Design review of a minibinder against a UPF0033 domain-containing protein

The target was a UPF0033 domain-containing protein with this sequence: MRGLFAFRTILCQDKAMTHIIDARGHRCPVPTLKLRRYLAEQPAGTTVVLLADDPMAQIDVPHFCNQNSYLLLSTETAAEGWRFEICRAD

The starting design was a 75-residue minibinder: SSSGDFAEIVKKFPAEIQKLRDAFHDAIKNKDADKVEDAAEKLLEKAKELGDDDAIELGEIAVDLAKAFVKFLKS

Here is the predicted structure of the unmutated complex.
Amino acid sequence: MRGLFAFRTILCQDKAMTHIIDARGHRCPVPTLKLRRYLAEQPAGTTVVLLADDPMAQIDVPHFCNQNSYLLLSTETAAEGWRFEICRAD
Amino acid sequence: SSSGDFAEIVKKFPAEIQKLRDAFHDAIKNKDADKVEDAAEKLLEKAKELGDDDAIELGEIAVDLAKAFVKFLKS
């Protein structure tokens, strides 16, 4: 577990200028499609935050990350949905 | 349009696509595994008939999500 934590820290940017994709108010699969389009144009190591309030996002986002080899760094419950932090590792 | 707000692009899809999206979401709400797969497949098929790359991408992701959702319902 220690090795995995350090590996993720090395591969993923932790910048104050982290981009936020606000997909609240949109139904699946729009939130992950916005995520896919953004990350496809970003270099390896890019971290992005996705905001979503469709309950299906709790299935959609982890599945999408797993299918695309993106790292789902965190999922946080927010006042009106969820905040996902995702990294393009490669 | 690929760099623009996809949410605005989706609003402009033809009515046939919007009806299929609604059917997909209704099937999810009702936890109807057969209808969620059917609606997703029809959405992608209609998108391909229209030749709209944005709609096709949405349909491809919807089909993939439908498979994940059905697996979730059966677990």

All structures and outcomes described here were computed from a structural model, and none has been verified by measurement.

Round 1 made S1->E/F69->M in the starting design, which was the first parent, meaning the best design so far. Predicted affinity for the target fell sharply. In the parent, F69 on helix 4 lay against target M56 and I59, while S1, at the tip of the chain, had no stable partner. The variant could not be placed reliably on the target. Loss of the aromatic ring from a hydrophobic patch was a plausible cause, but the changes were not separated.

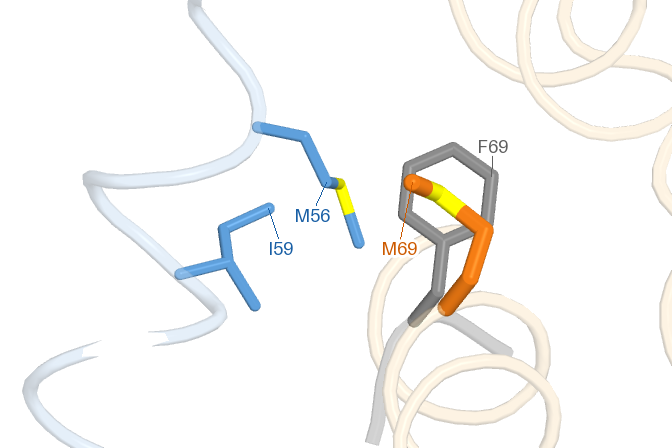
Binder F69->M near target M56 and I59, with the variant overlaid on the parent's pose, the old side chain gray, the new one orange and target residues blue. The close-ups each come from a single predicted structure, whose polar contacts are dashed; the text follows the consensus of the predictions, so the two can differ.

Round 2 tried H25->K/L58->I, and the variant was predicted to bind much worse. Binder H25, on helix 2, had rested on target loop residues R27 and C28 and hydrogen-bonded to the C28 backbone. Binder L58, on helix 4, had touched target P29. The model found no dependable arrangement for the variant. Lysine may have been repelled by target R27, and beta-branched isoleucine may have fitted the helix less well.

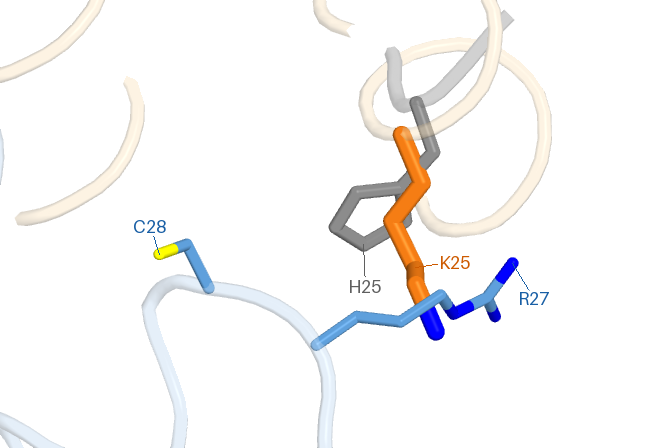
Binder H25->K near target R27 and C28, with the variant overlaid on the parent's pose.

In round 3, I61->F/F72->S pushed predicted binding far downward. Both positions were on helix 4, where I61 had fitted against target P29, L33 and R36, and F72 against target I59. The variant's placement was uncertain, so crowding at position 61 and lost hydrophobic surface at position 72 were only possible explanations.

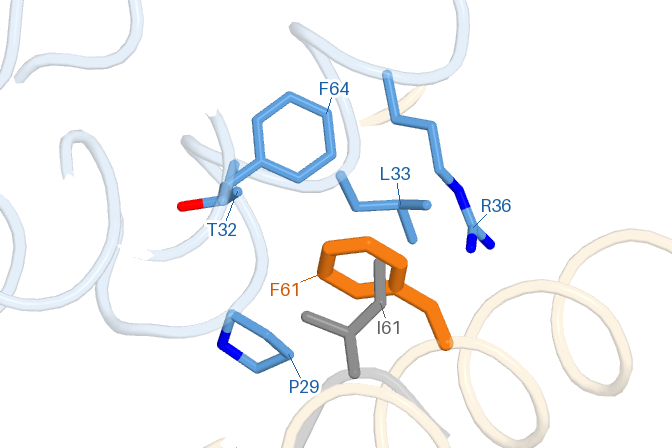
Binder I61->F among target P29, T32, L33, R36 and F64.

Round 4 made H25->E alone, and modelled affinity dropped far below the parent's. No trustworthy complex emerged. A negative charge might have seemed a natural partner for target R27, but it apparently could not replace the histidine's packing and its hydrogen bond to the target backbone.

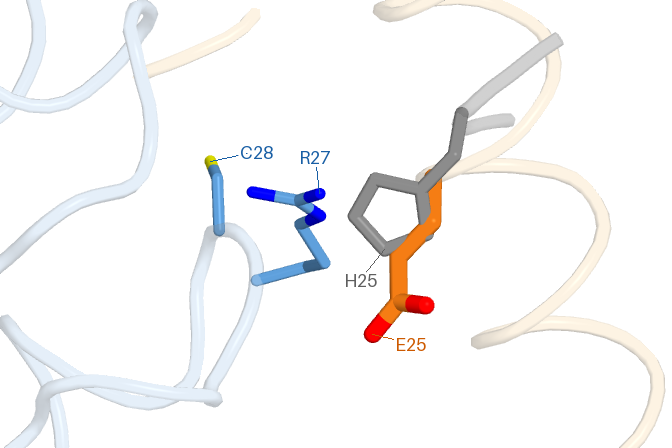
Binder H25->E beside target R27 and C28.

The round 5 variant, H25->T, was expected to bind the target much worse. It too lacked a well-defined position on the target. Threonine can donate a hydrogen bond, but it is short and branched, and it probably could not reach the backbone of target C28 as histidine had.

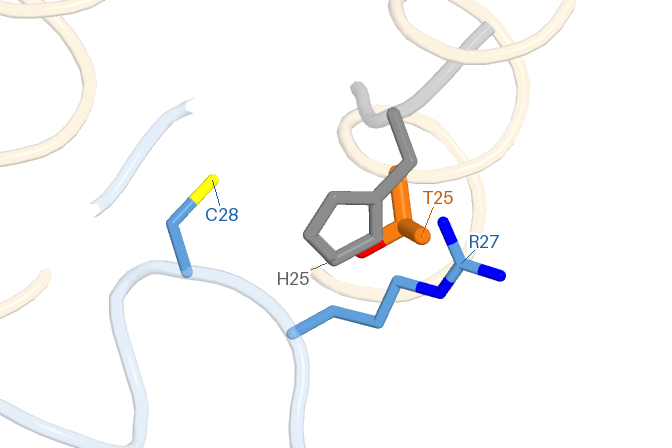
Binder H25->T beside target R27 and C28.

In round 6, H25->Y/L58->I moved computed binding downward. The complex was too uncertain to show whether the old contacts with target R27, C28 and P29 survived. The loss was smaller than in round 2, which shared L58->I, suggesting that a neutral ring was less disruptive than lysine at binder position 25. The starting design remained the parent.

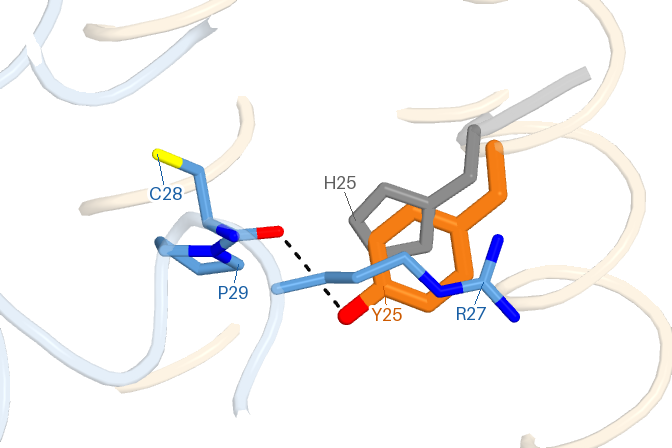
Binder H25->Y beside target R27, C28 and P29.

Round 7 made L65->T, and predicted affinity rose greatly. On helix 4, L65 had pressed against target M56 and D60, putting a nonpolar side chain next to a carboxylate. Threonine stayed in contact with target D60 and formed a hydrogen bond to it, which probably suited that acid much better. Elsewhere, binder E60 gained a salt bridge with target R36, while contacts from binder D22 to target R27, binder L58 to target P29 and binder F69 to target I59 were lost. This variant became the parent.

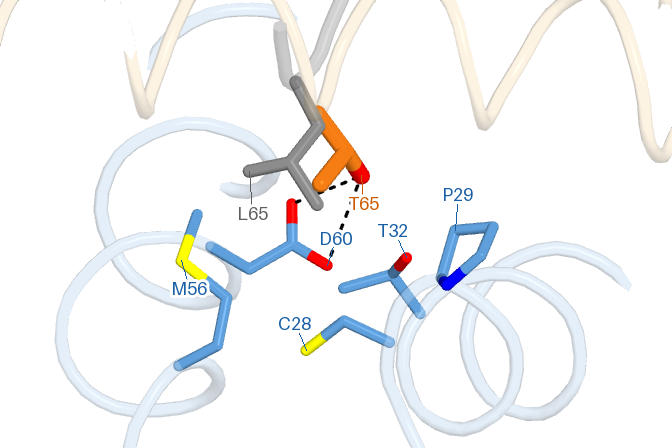
Binder L65->T with target C28, P29, T32, M56 and D60.

Round 8 tried F6->M/H25->N, which was predicted to bind about as well as the parent. On helix 1, F6 had contacted target V30, L33 and K34, and methionine contacted L33, K34 and R37. Binder N25 preserved both the packing on target R27 and the hydrogen bond to the C28 backbone, perhaps because asparagine can place a donor at a similar reach to histidine. Binder D22, F24 and L58 picked up target R27, C28 and P29 respectively, and binder E60 lost its salt bridge. Neither change was kept.

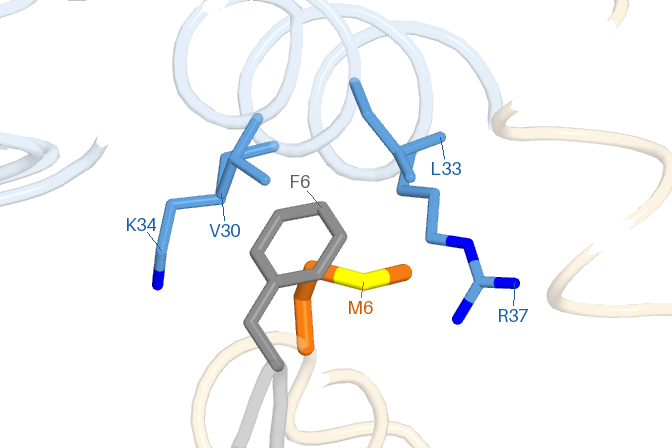
Binder F6->M with target V30, L33, K34 and R37.

In round 9, H25->Q pushed predicted binding downward. Like histidine, glutamine lay against target R27 and hydrogen-bonded to the C28 backbone, so the contacts alone did not explain the loss. The binder did shift on the target, which suggested that the longer, more flexible side chain kept that bond at some cost to the overall fit.

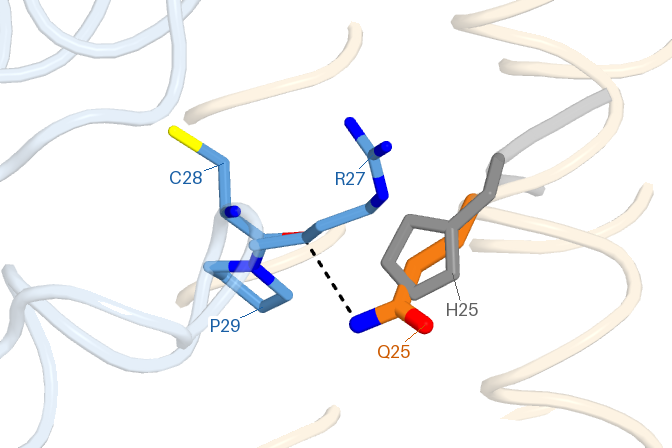
Binder H25->Q beside target R27, C28 and P29.

Round 10 made I9->V/F72->S, and computed affinity fell relative to the parent. Binder I9, on helix 1, had only grazed target R37, and valine made no consistent contact. Serine at binder position 72 still met target I59, but a small polar group offers far less hydrophobic surface than a phenyl ring. That was a plausible cost, although neither change was tested alone.

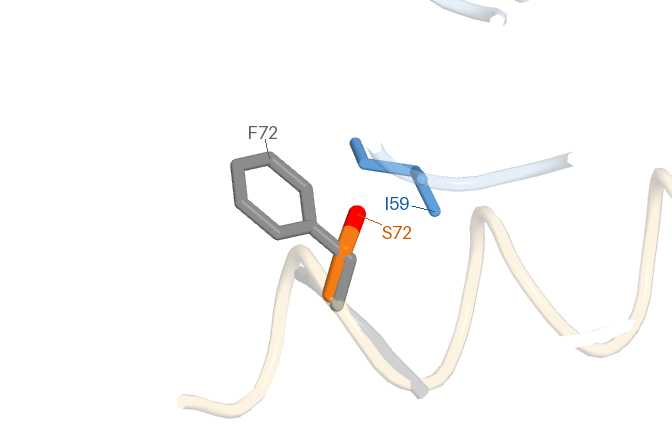
Binder F72->S beside target I59.

The round 11 variant, F13->M/I61->A, was predicted to bind the target better. Binder position 13, in a loop, had no lasting contact with the target before or after. Alanine at position 61 kept target P29 and L33 but no longer reached R36. Binder A7 settled against target H26, binder L58 returned to target P29, and binder D22 regained its salt bridge with target R27. Binder F6 lost its packing on target V30 and binder E57 its packing on target R37, while the salt bridge from binder E60 to target R36 opened. A smaller side chain may have let helix 4 seat more comfortably, but the gain belonged to the pair. Both changes joined L65->T in the new parent.

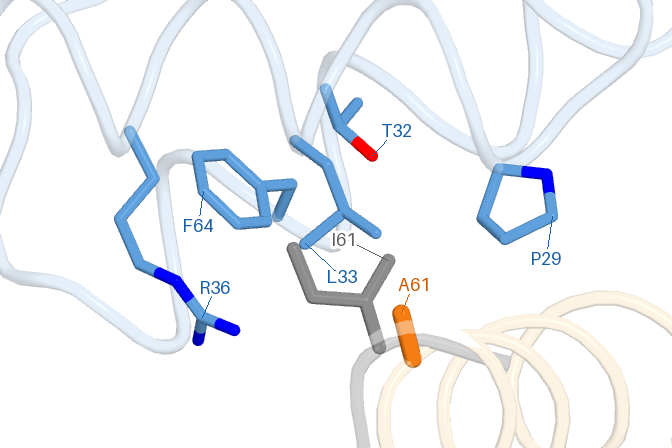
Binder I61->A among target P29, T32, L33, R36 and F64.

In round 12, A7->N/F72->I sent modelled binding downward. On helix 1, asparagine kept the alanine's contact with target H26 and added hydrogen bonds to H26 and K34, while binder I72 stayed on target I59. Binder L58 also reached target L33. However, the salt bridges from binder D5 to target K34 and from binder E57 to target R36 disappeared. The new hydrogen bonds may not have repaid those losses or the removal of the ring at position 72.

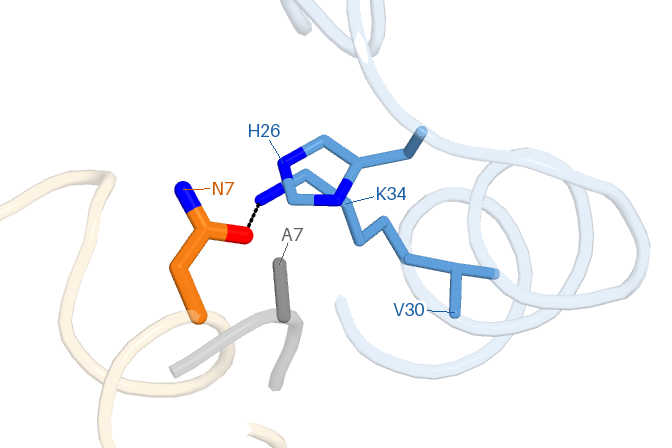
Binder A7->N with target H26, V30 and K34.

Round 13 made L58->E/D64->I, both on helix 4, and predicted affinity fell steeply. Leucine had rested on target P29, whereas glutamate only brushed P29 and L33. At binder position 64, a marginal contact with target H63 gave way to isoleucine packing against target F64. Binder E60 regained its salt bridge with target R36, but binder D5 lost target K34 and binder F6 came away from target L33 and R37. A charge beside a nonpolar patch was a likely liability, though its share of the loss was unknown.

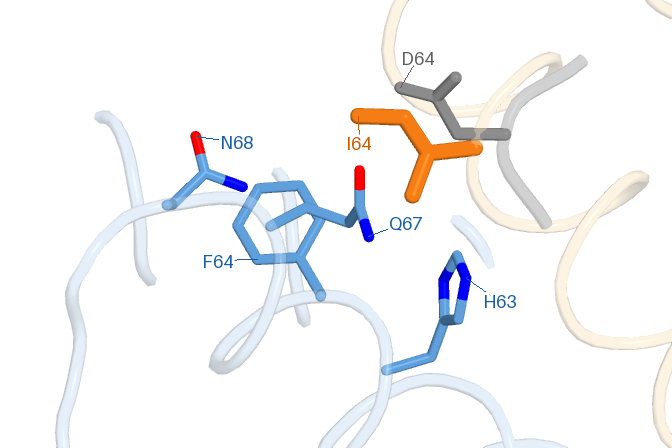
Binder D64->I with target H63, F64, Q67 and N68.

Round 14 tried S1->Y/D5->W in the binder's opening loop, and the variant was expected to bind worse. Position 1 exchanged a faint contact with target E41 for an equally faint one with target H19. Tryptophan at position 5 lay against target R37, replacing the aspartate's salt bridge with target K34. Binder F6 and L58 gained target V30 and L33 respectively, but binder A7 left target H26 and binder E57 lost its salt bridge with target R36. The added packing seemed a poor trade for the charge pairs.

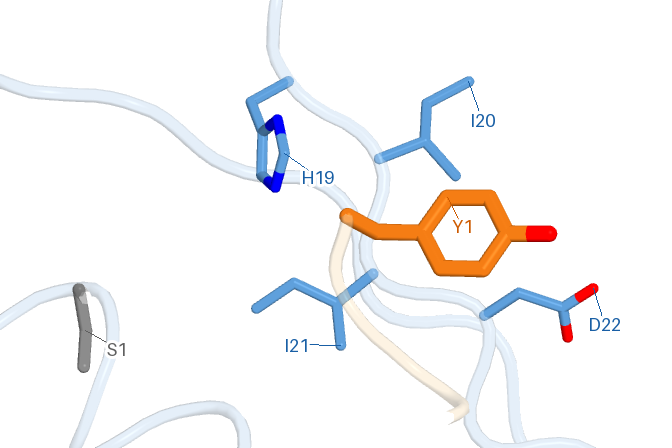
Binder S1->Y near target H19, I20, I21 and D22, with the parent overlaid on the variant's pose.

In round 15, H25->Q/A62->W pushed computed binding downward. Glutamine stayed against target R27 but this time lacked the hydrogen bond to the C28 backbone. On helix 4, tryptophan made fuller contact with target P29, which A62 had hardly reached. Binder F6 and L58 again gained target V30 and L33, while binder A7 and D22 lost target H26 and R27. Since H25->Q had already been unfavorable alone in an earlier parent, the tryptophan's own effect remained unclear.

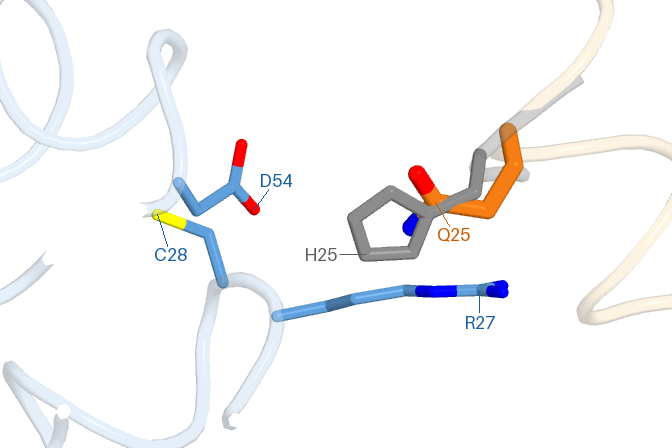
Binder H25->Q with target R27, C28 and D54.

Round 16 made H25->R/L58->A, and modelled affinity fell far below the parent's. The variant had no reliable bound arrangement to inspect. Arginine would have put a long, positive side chain near target R27 in place of the histidine that bonded to the C28 backbone, and alanine would have removed most of the side chain that met target P29. Either could have contributed.

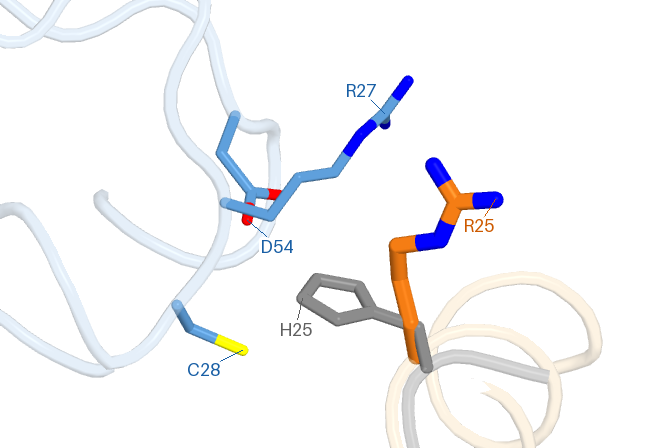
Binder H25->R with target R27, C28 and D54.

The round 17 variant, A62->S/D64->S, was predicted to bind the target better. Binder S62 only skimmed target P29, as alanine had. Further along helix 4, D64 had scarcely met target H63, but S64 hydrogen-bonded to target H63 and Q67, and its backbone also bonded to H63. A small hydroxyl side chain appeared to suit this polar part of the target helix. The contacts pointed to position 64, although no variant isolated it. Both changes were carried into the new parent.

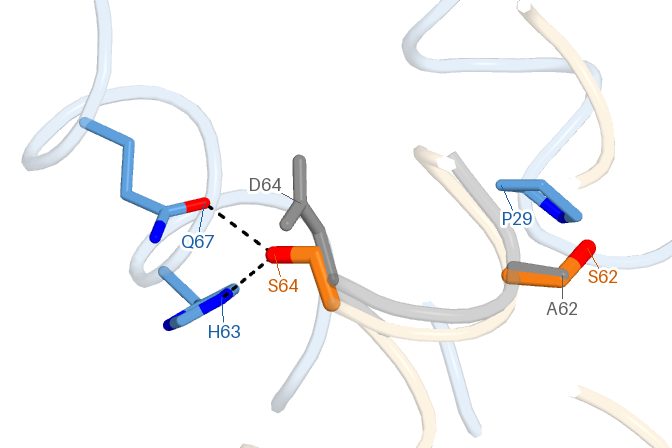
Binder D64->S and A62->S with target P29, H63 and Q67.

In round 18, F6->M left predicted binding basically where it was. Methionine lay against target L33 and R37 just as phenylalanine had. Together with round 8, this suggested that a flexible hydrophobic side chain could stand in for the ring at this helix 1 position. The parent was retained.

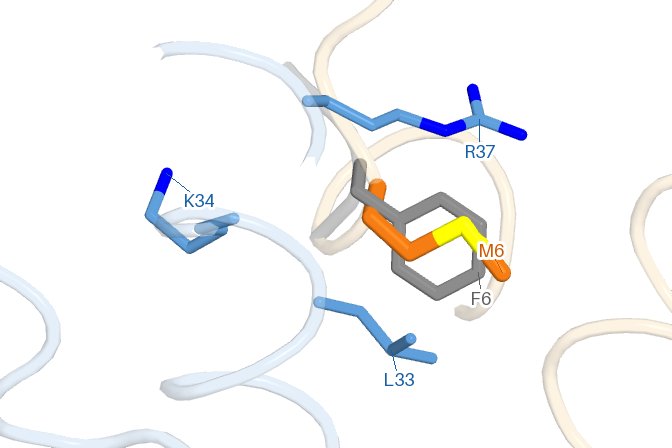
Binder F6->M with target L33, K34 and R37.

Round 19 made R21->W/H25->N on helix 2, and predicted affinity fell. Binder R21 had sat close to the like charge of target R27. Tryptophan removed that pairing and spread across target R27, P29 and V30. Binder N25 still touched target R27, but lacked the histidine's packing on C28 and its backbone hydrogen bond. Asparagine had made that bond in round 8, so the bulky neighbor may have displaced it, although the parents also differed. The changes were not kept.

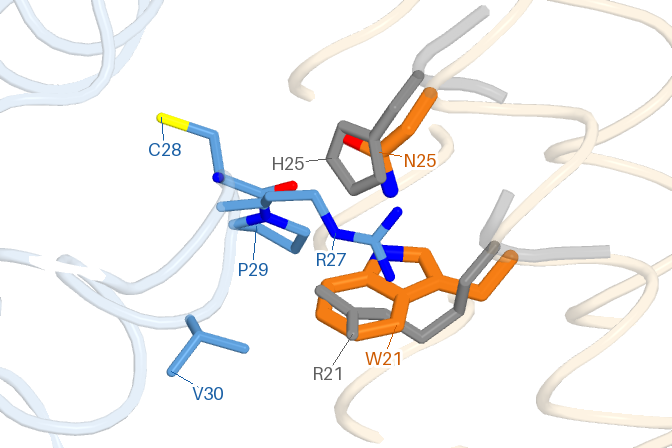
Binder R21->W and H25->N with target R27, C28, P29 and V30.

The best design overall was the round 17 variant, which carried F13->M/I61->A/A62->S/D64->S/L65->T. Its interface was modelled with confidence, and it was predicted to bind far better than the start.

Its sequence was: SSSGDFAEIVKKMPAEIQKLRDAFHDAIKNKDADKVEDAAEKLLEKAKELGDDDAIELGEASVSTAKAFVKFLKS

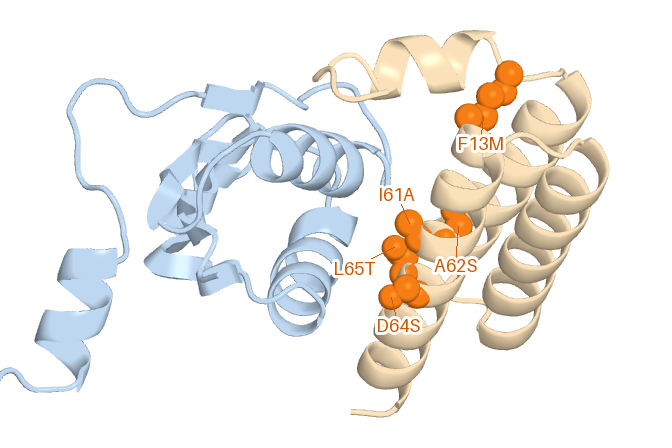
The whole final complex, with the target pale blue, the binder pale orange and the side chains that differ from the start as orange spheres.

The predictions favored small side chains in the middle of binder helix 4, polar where the target was polar. The clearest case was T65, which hydrogen-bonded to target D60 and was the only improving change tested alone. Binder S64 facing target H63 and Q67, and binder A61 against target P29 and L33, were each favored as part of a pair. Around them, the best design kept hydrophobic contacts: binder L58 on target P29, binder I28 and F69 on target M56, binder F69 and F72 on target I59, and binder A68 on target H63. On helix 1, A7 met target H26, and either phenylalanine or methionine served at position 6 against target L33 and R37.

The predictions also favored histidine at binder position 25, lying on target R27 and bonded to the C28 backbone. Asparagine was the only substitute seen in a variant that held level, and then only with that bond intact. Acidic side chains answered the target's arginines, with binder D22 paired to target R27, binder D54 to target R37 and binder E57 to target R36 and R37. The modelled results argued against charged, branched or longer replacements for binder H25. On the weaker evidence of paired changes, they also argued against replacing binder L58, F69 or F72, enlarging position 61, and adding bulky aromatics or new hydrogen bonds at the expense of existing polar contacts.